# A nanobody against a Tsuneonella PilZ domain protein

The starting design was a 122-residue nanobody modelled against the strands and loops of a PilZ domain protein from Tsuneonella. All structures and binding effects were computed, not measured, and may be mistaken.

Target: MADERSEQRHPLDVWGYYRTSSGGKREVPIKDLSETGCRFYDKFSSLLPDMQISLRIETLGPFPATVRWQEDGYVGVEFEHRLYGPTFDHIRLRLSRQST

Starting design: QVQLQESGGGLVQAGGSLRLSCAASGTISSSDAMGWYRQAPGKEREFVATIFRSGSTNYADSVKGRFTISRDNAKNTVYLQMNSLKPEDTAVYYCAVGNFLRSPRRGEYDYWGQGTQVTVSS

Predicted complex (target, then binder):
Amino acid sequence: MADERSEQRHPLDVWGYYRTSSGGKREVPIKDLSETGCRFYDKFSSLLPDMQISLRIETLGPFPATVRWQEDGYVGVEFEHRLYGPTFDHIRLRLSRQST
Amino acid sequence: QVQLQESGGGLVQAGGSLRLSCAASGTISSSDAMGWYRQAPGKEREFVATIFRSGSTNYADSVKGRFTISRDNAKNTVYLQMNSLKPEDTAVYYCAVGNFLRSPRRGEYDYWGQGTQVTVSS
Repeated sequence: MADERSEQRHPLDVWGYYRTSSGGKREVPIKDLSETGCRFYDKFSSLLPDMQISLRIETLGPFPATVRWQEDGYVGVEFEHRLYGPTFDHIRLRLSRQST
Repeated sequence: QVQLQESGGGLVQAGGSLRLSCAASGTISSSDAMGWYRQAPGKEREFVATIFRSGSTNYADSVKGRFTISRDNAKNTVYLQMNSLKPEDTAVYYCAVGNFLRSPRRGEYDYWGQGTQVTVSS
């Protein structure tokens, strides 16, 4: 039986894809993005602090990142290198408008 | 450097409401989250709620449905609307600000207010 809740992706939604060193891979909605890190939601996440992942954000990346915390399905990760650029700035704008 | 000033605490009867405010002075980066924590006498400080610059929120289970966190990014101010207050909500409530790369539930934020007393009488 299909879930009755809408699964429609909104045009402002920002999606990420991560891979772990053990080969796990997941598509996750991005919630916050800065030059140094990212917060995303990963329901039933098995990510633990200090794990290394490779994270692609839309067409950007993948970027090496370290898990800093995971709480209630939300995950905070820190990028190995600062991100910047017009595509990155546009994604951050989309995220800020998502919460309106 | 960030300085935080809480206001809105006081004495209220059980079932009542209070609205806390916390104004931040100084520079708040786009990666900073703002949150509320509380500490009752003889207990460890506990997480209440956090709100990220994007507007997404997390709450402690004990306050879900009764408390609402919000923020005004233009004023660098975070609010906590507390409804259906219970005597066990009695505590000093602290505002905090920190990078979202720090755990909200462990309270790893760098900047803390002085706290405001909330007392809920039965």

Numbering is sequential along each chain, not by an antibody scheme. CDR3 formed most of the interface: Phe100 lay across target Asp32 to Ser34 and Gly37 to Arg39, Leu101 rested beside it, and Ser103 to Arg106 gathered around target Trp69, Glu71 and Asp72. CDR2 reached target Asp32, Arg39 and Ser99.

## The serines and the CDR3 stretch facing target Trp69

With serine 30 to arginine, serine 54 to phenylalanine and serine 103 to threonine, the nanobody was predicted to bind far worse. The serines had hydrogen-bonded to target Arg92, Asp32 and Glu71, respectively. The variant could not be placed reliably; crowding or repulsion from Arg92 may have contributed.

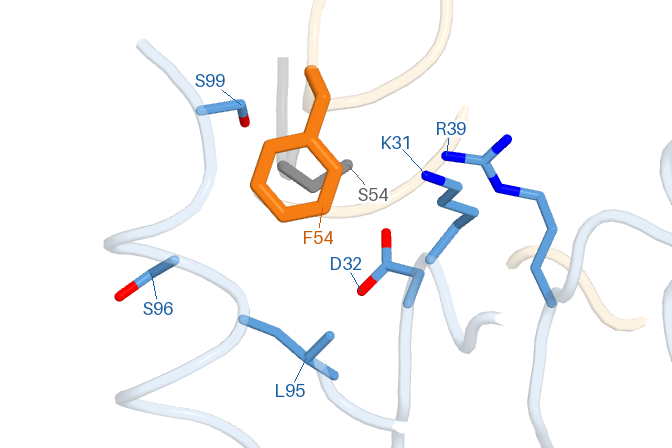
Serine 54 to phenylalanine near target Asp32 and Ser99, with the old side chain gray, the new one orange and target residues blue. The close-ups each come from a single predicted structure, whose polar contacts are dashed; the text goes by what most predictions agree on, which may be fewer bonds.

Once phenylalanine 100 to isoleucine and serine 103 to aspartate were introduced, the modelled interaction weakened greatly. No dependable pose emerged, perhaps because aspartate put a negative charge where serine had bonded to target Glu71.

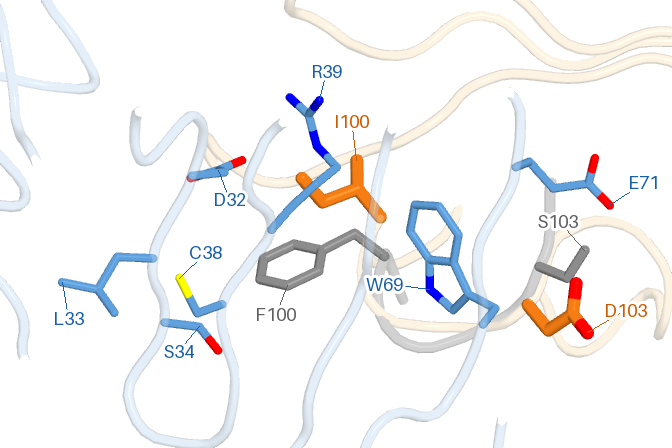
Phenylalanine 100 to isoleucine and serine 103 to aspartate, with target Cys38, Trp69 and Glu71.

When serine 31 to aspartate accompanied serine 103 to aspartate, the predicted complex was far weaker. Ser31 had only grazed target Ser34, so repulsion from Glu71 was again a suspect, though the pose was uncertain.

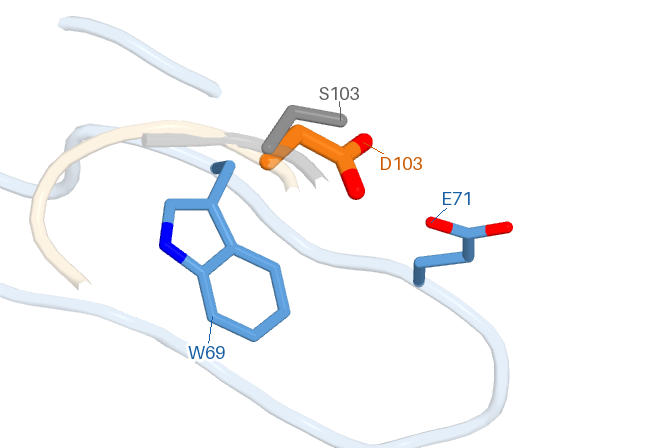
Serine 103 to aspartate beside target Trp69 and Glu71.

Serine 56 to histidine, proline 104 to alanine and arginine 105 to aspartate were together expected to be very detrimental. The original residues had met target Arg39, Trp69 and Asp72, respectively. No clear pose remained, and reversing the charge at 105 presumably turned a salt bridge into repulsion.

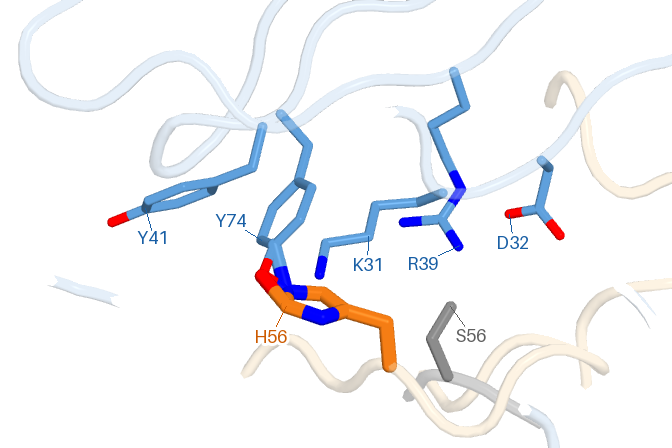
Serine 56 to histidine near target Asp32 and Arg39.

The computed affinity with asparagine 58 to aspartate and serine 103 to valine came out far behind the best design so far, still the start. Asn58 had lacked a steady partner, whereas valine could not supply the hydroxyl that bonded to target Glu71. The new contacts were unresolved.

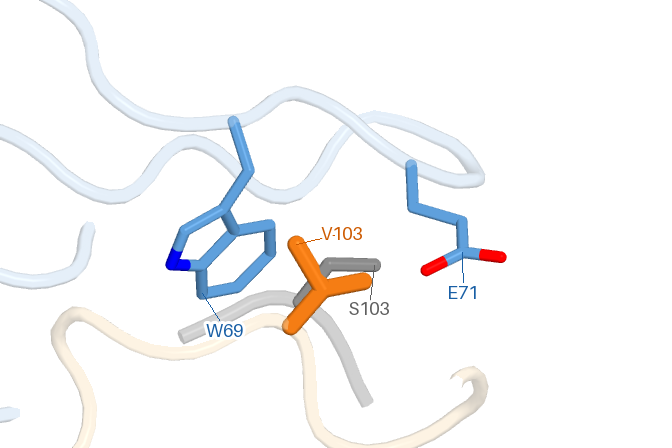
Serine 103 to valine beside target Trp69 and Glu71.

As for serine 103 to lysine with proline 104 to tyrosine, predicted binding ended up far worse. Both compact residues had nestled against target Trp69, and the lack of a settled pose may have reflected too much bulk there.

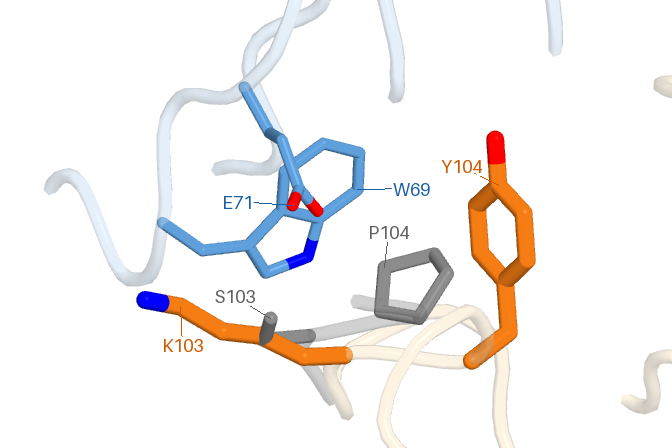
Serine 103 to lysine and proline 104 to tyrosine, with target Trp69 and Glu71.

## CDR2 and CDR3 around target Asp32 to Arg39

Once serine 54 to isoleucine, phenylalanine 100 to isoleucine and arginine 105 to leucine were made, the predicted interaction weakened sharply. The pose was doubtful, and the hydrocarbon side chains could replace neither Ser54's hydroxyl bond to target Asp32 nor Arg105's salt bridge to Asp72.

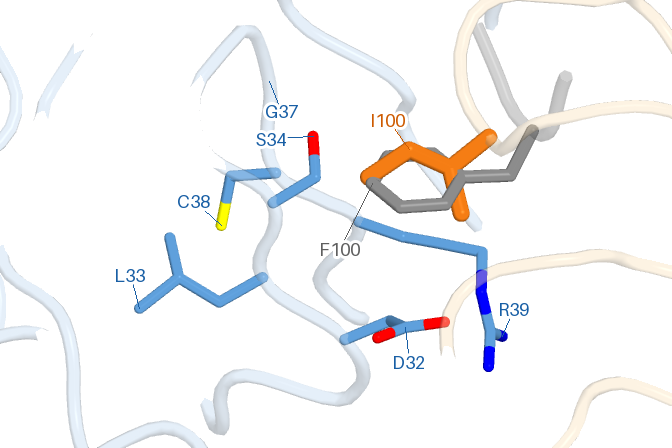
Phenylalanine 100 to isoleucine among target Leu33, Ser34 and Cys38.

When phenylalanine 52 to isoleucine, leucine 101 to aspartate and arginine 102 to asparagine were introduced, the modelled complex was weaker. Phe52 had leaned on target Arg39, Leu101 on Thr36, Gly37 and Glu78, and Arg102 had skimmed Trp69. An acid near Glu78 was plausibly unfavorable, although no firm pose showed it.

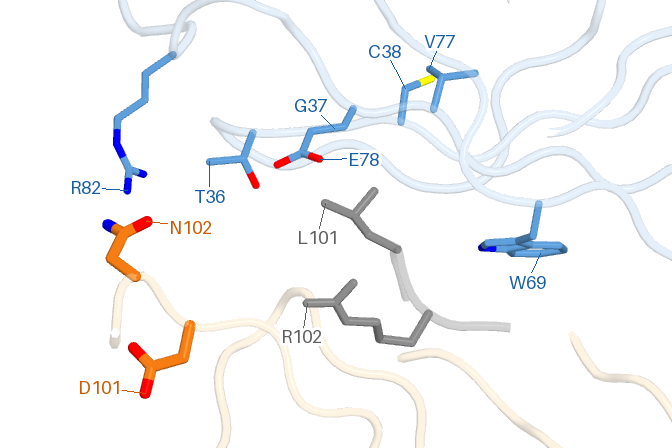
Leucine 101 to aspartate and arginine 102 to asparagine, overlaid on the earlier pose near target Thr36, Trp69 and Glu78.

Serine 54 to glutamate with serine 103 to phenylalanine was predicted to be detrimental. Both hydroxyls that had bonded to target acids were gone, and glutamate may have repelled target Asp32. Placement was uncertain.

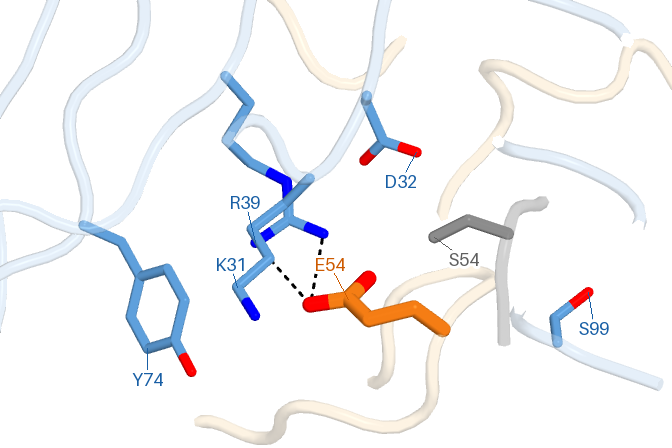
Serine 54 to glutamate near target Lys31, Asp32 and Arg39.

The predicted affinity with serine 54 to asparagine and arginine 105 to serine fell far behind. No trustworthy pose was found. Serine could not keep the salt bridge to target Asp72, and asparagine, though polar, may have fitted poorly beside target Asp32.

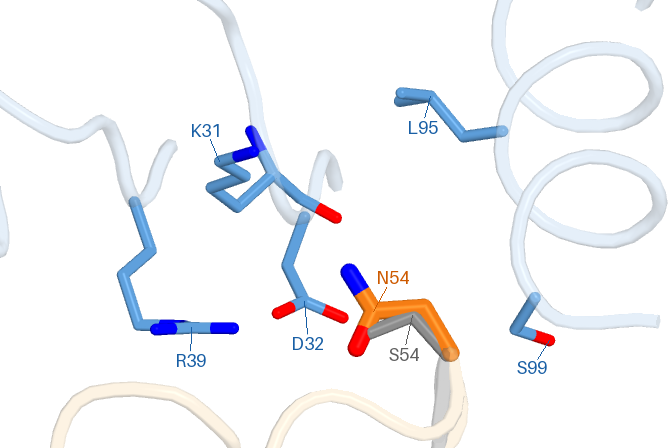
Serine 54 to asparagine, overlaid on the earlier pose near target Asp32 and Ser99.

With serine 54 to isoleucine and arginine 102 to glutamate, modelled binding ended up far worse. Losing the hydroxyl bond to target Asp32 or adding negative charge near an acidic surface could have been responsible, but the geometry was undetermined.

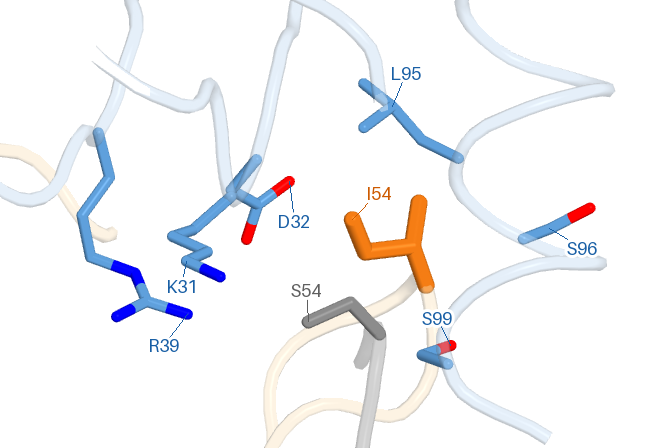
Serine 54 to isoleucine near target Asp32, Arg39 and Ser99.

Once asparagine 58 to lysine and phenylalanine 100 to histidine were introduced, the computed interaction weakened greatly. Asn58 had held no steady contact, while Phe100 had covered target Leu33 and Cys38, a patch that may disfavor the more polar histidine. No reliable pose confirmed this.

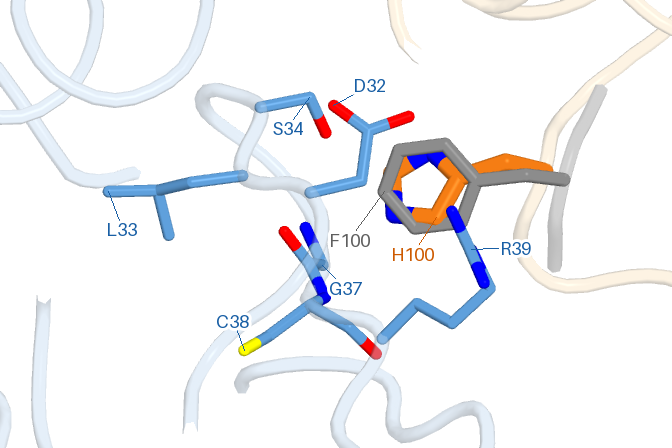
Phenylalanine 100 to histidine among target Leu33, Gly37 and Cys38.

When binder aspartate 32 to glutamate and leucine 101 to tryptophan were introduced, the predicted complex was far tighter, and this became the best design so far. Binder Asp32 had lacked a steady partner, but the longer Glu32 hydrogen-bonded to target Ser34. Leu101 had touched target Thr36, Gly37 and Glu78; Trp101, with its broad ring and NH donor, spread over Arg68, Val77 and Glu78 and bonded to Thr36.

Binder Arg102 and Arg106 also gained hydrogen bonds to target Trp69 and Arg68, while Phe100 lost some packing and Ser54 its bond to target Ser99. Neither substitution was tested alone, so they shared the credit.

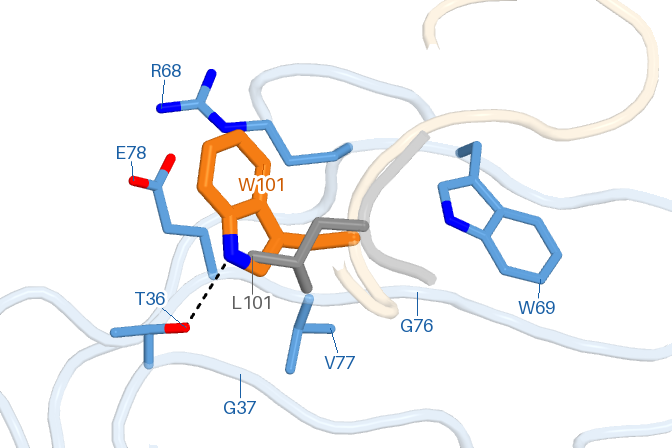
Leucine 101 to tryptophan among target Thr36, Arg68, Val77 and Glu78.

Phenylalanine 52 to tryptophan, arginine 53 to methionine and phenylalanine 100 to tyrosine were together predicted to be beneficial, and were carried forward. Trp52 kept the contact with target Arg39 and extended to Trp69. Met53 only brushed target Asp32 but removed a positive charge near target Arg92. Tyr100 retained the ring's packing and added a hydrogen bond to target Asp32. Any of these could have helped.

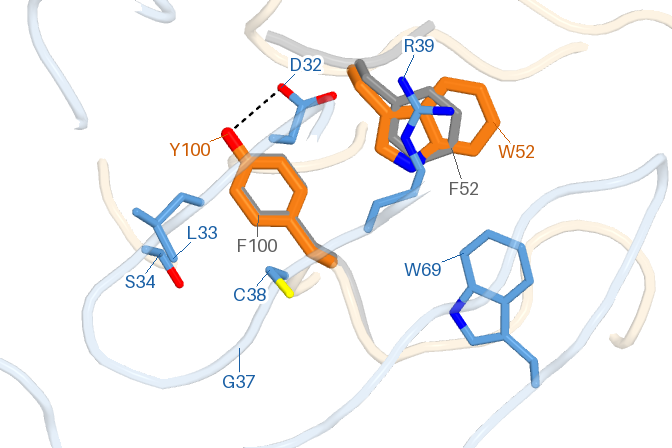
Phenylalanine 100 to tyrosine and phenylalanine 52 to tryptophan, with target Asp32, Arg39 and Trp69.

## Target Glu71 and the Cys38 patch

The computed affinity with serine 54 to histidine, proline 104 to phenylalanine and arginine 106 to phenylalanine came out far behind the best design so far. Rings replaced compact residues against target Asp32 and Trp69, and the charge pairing with target Glu71 was removed. The pose was unclear, so crowding remained a guess.

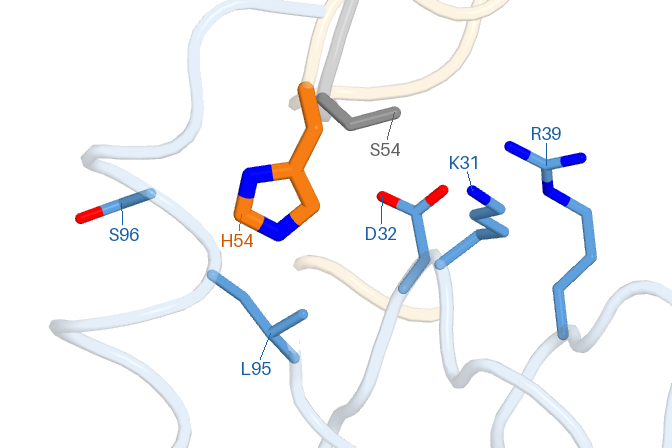
Serine 54 to histidine, overlaid on the earlier pose near target Lys31, Asp32 and Arg39.

As for tyrosine 100 to valine with arginine 106 to lysine, the nanobody was predicted to bind better, and both were kept. Val100 gave up tyrosine's bond to target Asp32 and its wider packing, settling against Gly37 and Cys38 while keeping the backbone bond to Trp69. Lys106 scarcely reached target Glu71, where arginine had formed a salt bridge.

These local changes did not explain the gain. Possibly the neighbors seated more closely, since binder Glu32, Trp52 and Trp101 gained packing against target Ser34, Asp32 and Thr36, respectively.

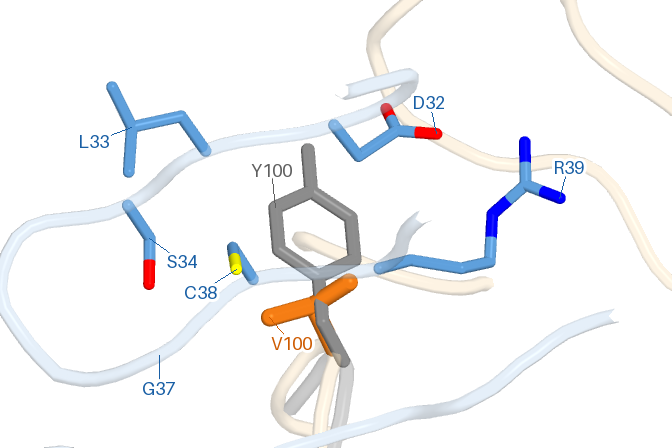
Tyrosine 100 to valine among target Asp32, Gly37 and Cys38.

Once methionine 53 to leucine, serine 54 to aspartate and valine 100 to glutamate were introduced, the modelled interaction weakened greatly, leaving no credible pose. Met53 had made little contact. Both new acids would have sat near target Asp32, and Glu100 may also have buried a charge against Gly37 and Cys38.

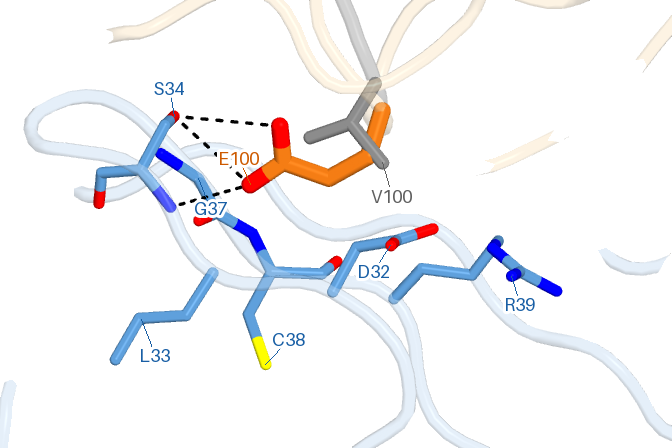
Valine 100 to glutamate among target Asp32, Gly37 and Cys38.

When serine 103 to threonine and arginine 105 to lysine were introduced, the predicted complex was far weaker. Although both were conservative, the binder shifted. Thr103 left target Trp69 and Glu71 for a glancing contact with Arg92, and Lys105 kept none of arginine's hold on Glu71 and Asp72. Binder Glu32, Trp52 and Ser54 lost contacts too, suggesting that exact shape mattered in this CDR3 stretch.

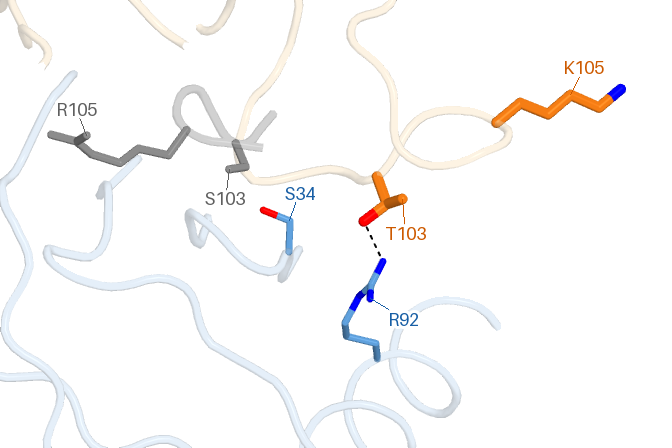
Arginine 105 to lysine and serine 103 to threonine, with the old binder laid onto the new pose near target Ser34 and Arg92.

## The whole interface

The best design overall carried Glu32, Trp52, Met53, Val100, Trp101 and Lys106. It was predicted to bind far better than the start, with a confidently modelled interface.

Final design: QVQLQESGGGLVQAGGSLRLSCAASGTISSSEAMGWYRQAPGKEREFVATIWMSGSTNYADSVKGRFTISRDNAKNTVYLQMNSLKPEDTAVYYCAVGNVWRSPRKGEYDYWGQGTQVTVSS

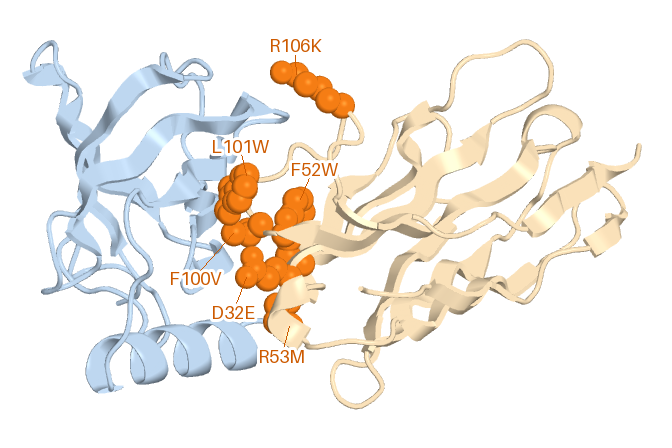
The final complex, with the target pale blue, the binder pale orange and side chains that differ from the start as orange spheres.

The predictions favored large aromatics at binder positions 101, over target Thr36, Arg68, Val77 and Glu78, and 52, spanning target Asp32, Arg39 and Trp69. These came with a glutamate at 32 that reached target Ser34 and a neutral residue at 53. Position 100 bonded to target Trp69 through its backbone and accepted phenylalanine, tyrosine or valine, although isoleucine appeared only in losing combinations. Position 106 accepted lysine.

They also favored keeping binder Ser54 against target Asp32, and Ser103, Pro104 and Arg105 against target Trp69, Glu71 and Asp72. Every variant that altered one of these fared worse, though always with other substitutions present. The changes to avoid were added bulk at those compact residues and new negative charge facing the target's acidic side chains.